Researcher: The target is the response regulator receiver domain-containing protein from Desulfocapsaceae, possibly just one domain of it.

Target sequence: MKKLLYIEDNEAIRDLVRLILARRNDIEMFEAETGSEGIHLAFTIAPDIILVDITLPDMTGNEVLKQLREQVKTATIPAIAISGNGIDDTRHSSPGFDAYLEKPVNITSIYTTIDSLLS

Starting nanobody, numbered sequentially: QVQLVESGGGLVQPGGSLRLSCAASGIEFEDNLMGWYRQAPGKQRELVARSIGPDFTNYADSVKGRFTISRDNDKSTVYLQMNSLKPEDTAVYYCNIIVFDEKKQTYEESWGQGTQVTVSS

Modeller: Every structure and binding outcome here is computed, and nothing is measured.

Researcher: What does Y107V do in the nanobody's CDR3?

Modeller: Y107 lies against target I13, L16, K103 and P104. Its backbone hydrogen-bonds to target N10, and it also bonds to the V105 backbone. The mutant is predicted to bind far worse, with no reliable pose. Valine probably cannot span this largely nonpolar patch, and it lacks the hydroxyl.

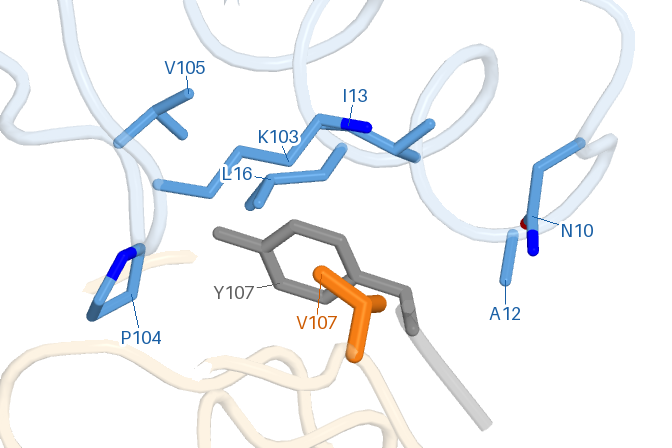
Y107V overlaid on the lead's pose near target I13, L16 and P104, with the old side chain gray, the new orange and target residues blue. Here and below, any dashes link polar atoms that lie close in one sampled model; the discussion ignores those that don't recur across predictions.

Researcher: And R50K+F100L?

Modeller: R50 in CDR2 forms a salt bridge with target D15, close to the like-charged R18. F100 in CDR3 rests on target K103 and P104. Predicted binding is greatly reduced, and the placement becomes uncertain. Lysine keeps the charge but not arginine's geometry, while leucine loses the flat ring, so either could be responsible.

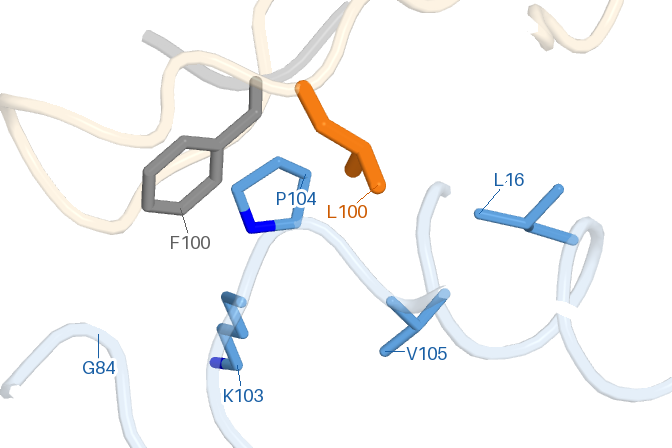
F100L overlaid on the lead's pose, beside target K103 and P104.

Researcher: What about L33W in CDR1?

Modeller: L33 touches D15 and L16 on a target helix. Tryptophan ranks far lower and yields no dependable complex. Its bulky rings probably do not fit where leucine sits.

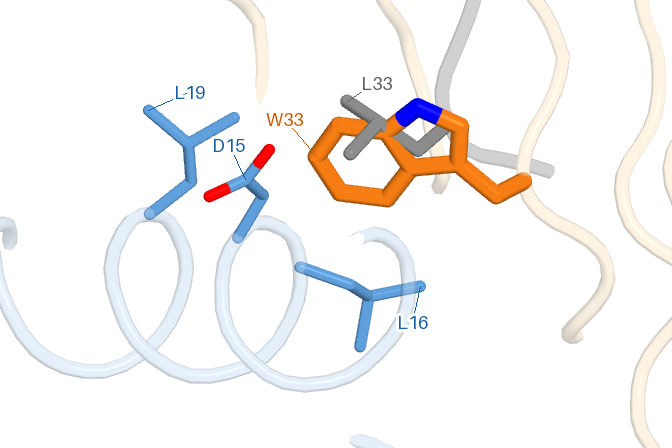
L33W with target D15, L16 and L19.

Researcher: How does L33V+I52V+D55G fare?

Modeller: L33 meets that helix, and in CDR2, I52 nestles among target L16, L19, I20 and I107, while D55 makes a backbone hydrogen bond with target R23. The mutant is far inferior by the score, without a trustworthy pose. Shorter side chains may leave hydrophobic gaps and glycine may loosen the loop, but the effects cannot be separated.

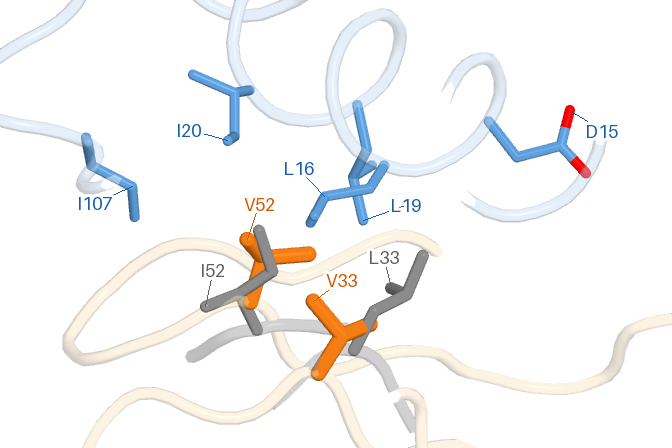
I52V and L33V near target L16, L19, I20 and I107.

Researcher: What happens with F100N+Y107D+E109D?

Modeller: The nanobody's F100 and Y107 both cover target K103 and P104, and its E109 sits near the like-charged target D15. The combination is predicted to be severely damaging, and no convincing pose emerges. Small polar groups probably cannot replace the rings' broad contact, and aspartate at 109 retains the negative charge.

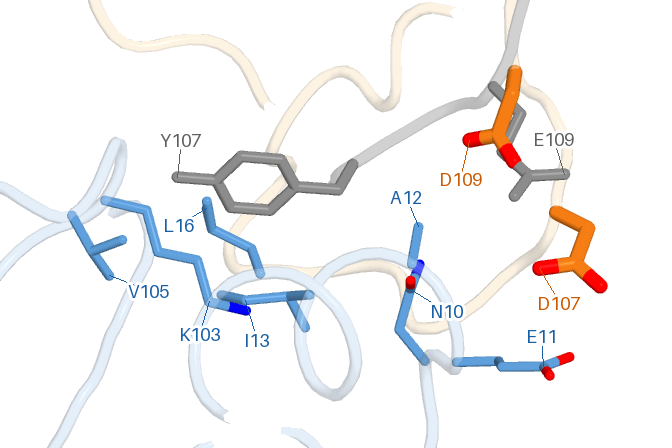
Y107D and E109D overlaid on the lead's pose, near target E11, I13 and L16.

Researcher: And T106S in CDR3?

Modeller: T106 hydrogen-bonds to target N10. Serine is predicted to bind worse. It makes no lasting contact, and the nanobody's I52 also loses touch with target I107. Serine keeps a hydroxyl, but without threonine's methyl it may hold that group less steadily toward N10.

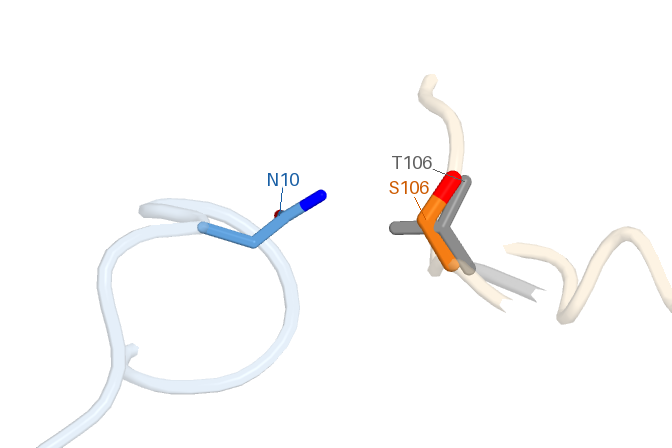
T106S beside target N10.

Researcher: What about N58E+F100Y?

Modeller: The nanobody's N58 only grazes target L19, and F100 lies on target K103 and P104. Predicted binding is improved, making this the current lead. E58 and Y100 keep those contacts, and the nanobody's Q105 gains a hydrogen bond to target N85. Tyrosine preserves a ring suited to lying against proline and lysine's carbon chain, though neither mutation can take the credit alone.

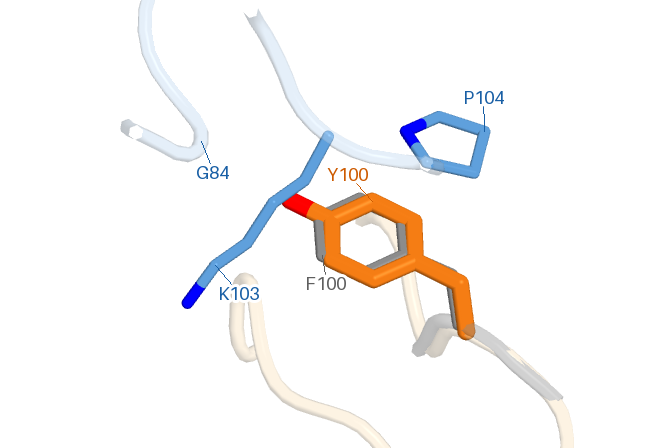
F100Y with target G84, K103 and P104.

Researcher: How does T106E compare with that lead?

Modeller: It replaces the threonine bonded to target N10. The mutant ranks higher and becomes the current lead. Glutamate also hydrogen-bonds to N10, so the contacts do not explain the gain. Its longer, charged side chain may make a better partner for that amide.

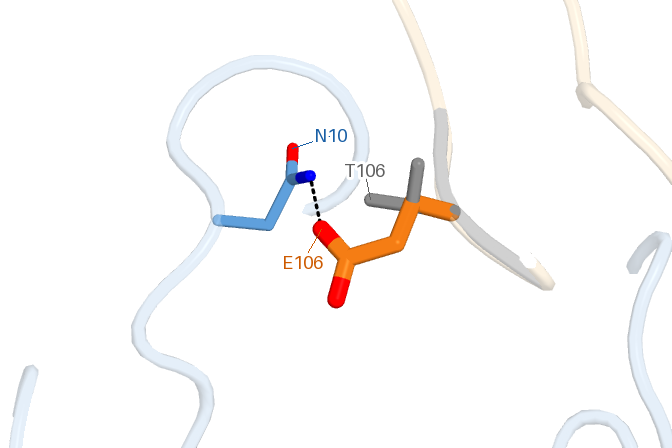
T106E beside target N10.

Researcher: And I52V+Y107H?

Modeller: The nanobody's I52 now contacts target L16, L19 and I20, while Y107 covers its patch between target I13 and P104. This pair is predicted to bind much worse. V52 touches only target I107. H107 keeps N10, I13, K103 and P104 but loses L16 and the bond to the V105 backbone. Both replacements pull away from L16, which suggests they are too short.

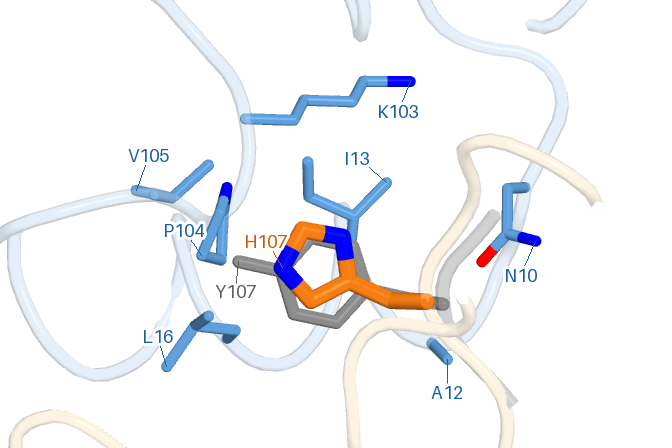
Y107H among target N10, I13, L16, K103, P104 and V105.

Researcher: What does Y100L+E108N do?

Modeller: In CDR3, Y100 leans on target K103 and P104, and E108 just brushes target A12. The mutant ranks far lower and has no credible pose. Losing the ring is the likelier cause, since leucine at 100 also appears in an earlier poorly ranked pair, but neither pair isolates it.

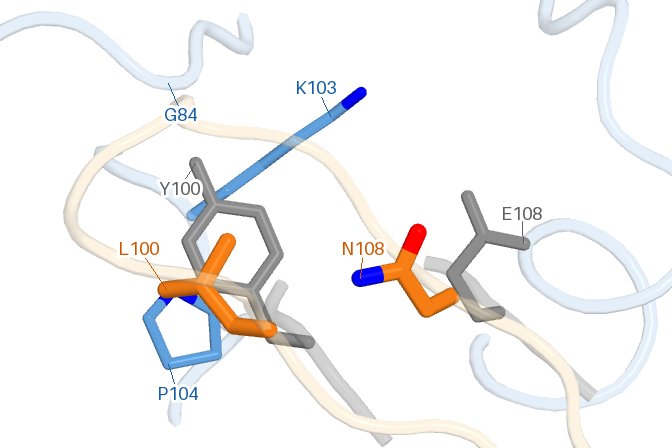
Y100L and E108N with target G84, K103 and P104.

Researcher: What about K103S+K104R, on the nanobody's own lysines?

Modeller: Neither CDR3 lysine has a persistent target contact. Predicted binding is essentially unchanged, so the current lead stays. The replacements make no stable contact either, and probably face solvent.

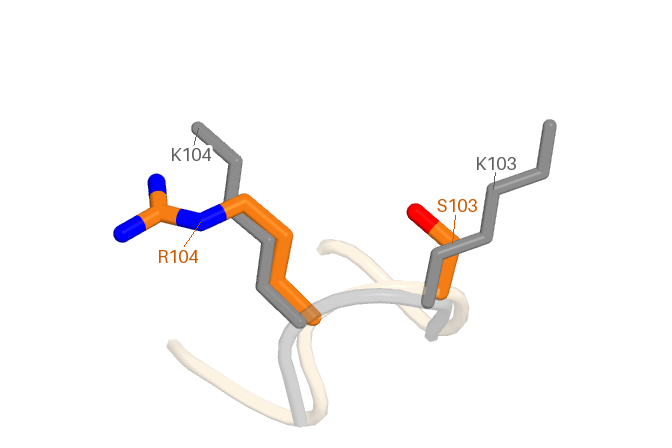
K103S and K104R, with no target residue close enough to draw.

Researcher: And the neighbouring E102R?

Modeller: The nanobody's E102 only skims target P104. The charge reversal is predicted to be tolerated, ranking about level, and is not carried forward. Arginine forms no regular contact, so charge here seems to matter little.

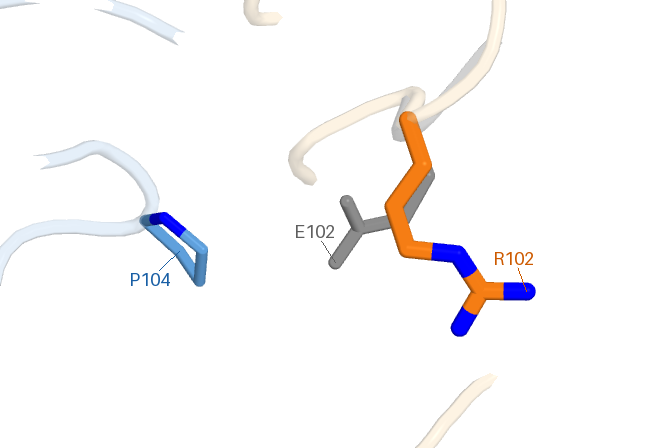
E102R near target P104.

Researcher: How does I52L+G53N+Q105R fare?

Modeller: The nanobody's I52 sits against target L16, L19 and I20, and G53 has no consistent partner. Q105 touches target G84 and hydrogen-bonds to its backbone and to N85. The mutant is superior by the score and becomes the current lead.

L52 contacts target L16 and I107, and N53 grazes I107. R105 keeps the G84 contact and N85 bond but drops the backbone bond. The nanobody's E106 also settles against target N10 and K103. Leucine retains hydrophobic bulk and arginine remains a long hydrogen-bond donor, so the gain may reflect a better overall fit, with no single mutation isolated.

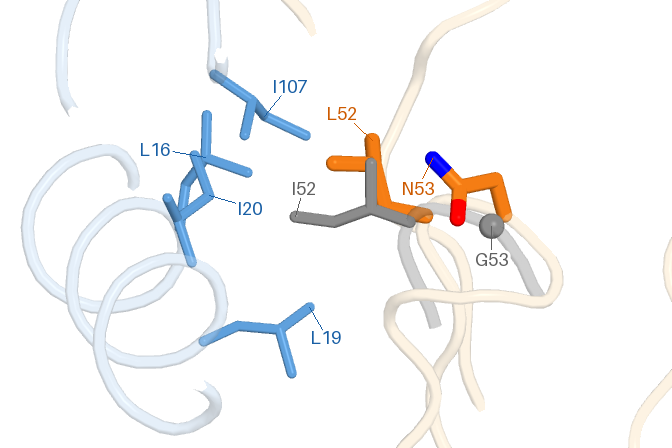
I52L and G53N near target L16, L19, I20 and I107.

Researcher: What does Y100I do on its own?

Modeller: The nanobody's Y100 still rests on target K103 and P104. Isoleucine is predicted to be highly damaging, leaving the pose unresolved. Hydrophobicity alone seems insufficient here: the flat aromatic face shared by phenylalanine and tyrosine is probably what suits this surface.

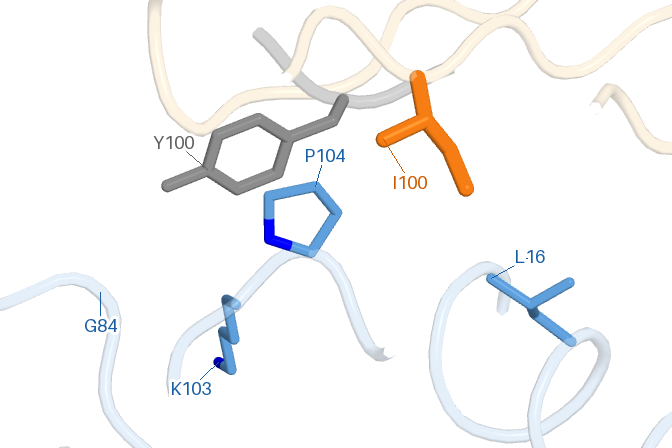
Y100I with target L16, G84, K103 and P104.

Researcher: And E109S?

Modeller: The nanobody's E109 lies near target E11 and D15, both also negative. The mutant ranks about the same, and the current lead stands. Serine lightly touches target A12. Removing the charge brings no clear benefit, perhaps because water already screens the repulsion.

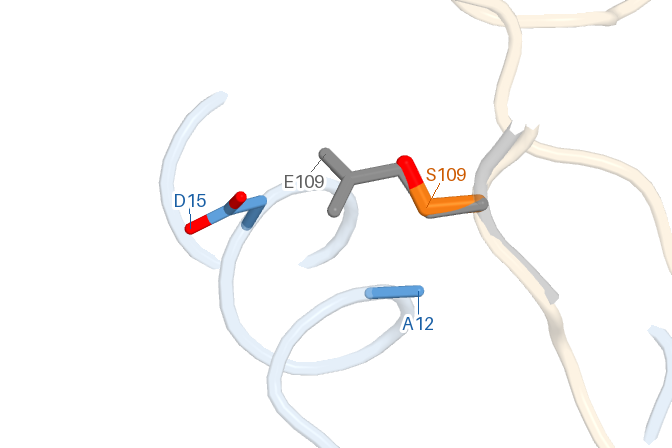
E109S near target A12 and D15.

Researcher: What about Y100G+E106L+Y107T?

Modeller: In CDR3, Y100 covers target K103 and P104. E106 contacts target N10 and forms a salt bridge with K103, despite the acidic E8 and D53 nearby. Y107 touches target I13, L16, P104 and V105, with hydrogen bonds to N10 and V105. Predicted binding is sharply reduced, and no pose can be trusted. Removing both rings and the salt bridge probably strips away the loop's main anchors, though their shares are unknown.

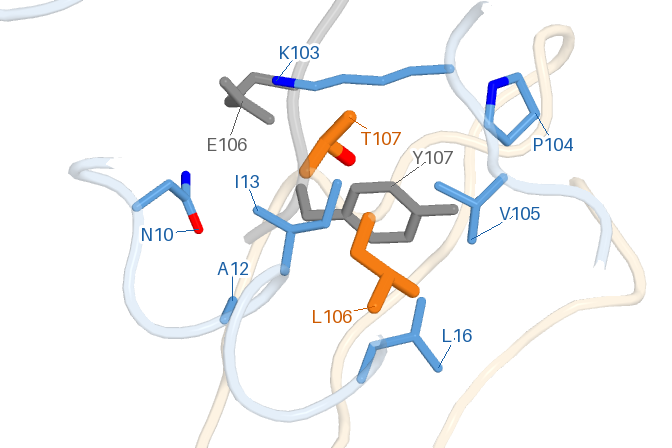
E106L and Y107T overlaid on the lead's pose, near target N10, I13, K103 and V105.

Researcher: Which design is best overall?

Modeller: The one carrying I52L+G53N+N58E+F100Y+Q105R+T106E. It is predicted to bind far better than the starting nanobody, with a confidently modelled interface.

Its sequence: QVQLVESGGGLVQPGGSLRLSCAASGIEFEDNLMGWYRQAPGKQRELVARSLNPDFTEYADSVKGRFTISRDNDKSTVYLQMNSLKPEDTAVYYCNIIVYDEKKREYEESWGQGTQVTVSS

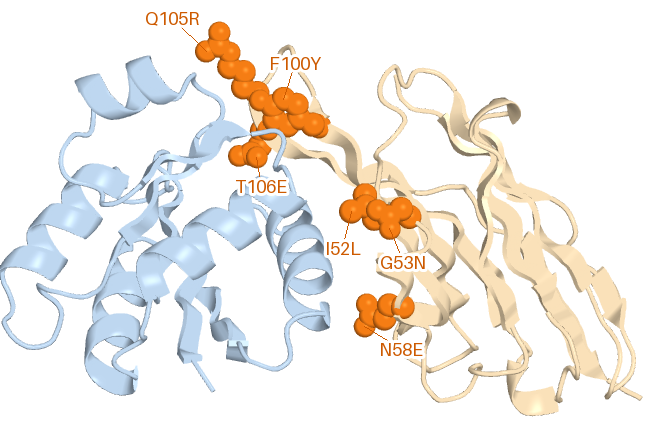
The whole final complex, with the target pale blue, the nanobody pale orange and the side chains that differ from the start as orange spheres.

Researcher: What does this target want from a binder?

Modeller: The predictions favor aromatic rings in CDR3: tyrosine at 107, spanning target I13, L16, P104 and V105, and tyrosine or phenylalanine at 100, against target K103 and P104. At nanobody position 106 they favor glutamate, which reaches target N10 and K103. Position 105 accepts a long polar side chain, glutamine or arginine, toward target G84 and N85.

Against the target's helices, they favor medium-sized hydrophobic residues: leucine at 33 and leucine or isoleucine at 52. The nanobody's F56 covers target L19, I20, R23, I107 and Y111, and its I98 meets target A12, though no mutant probes either.

The predictions disfavor losing the ring at nanobody position 100, shrinking 107, tryptophan at 33 and serine at 106. Valine at 52 is suspect, but appears only in combinations. The substitutions tried at nanobody positions 102 to 104, and serine at 109, make little predicted difference.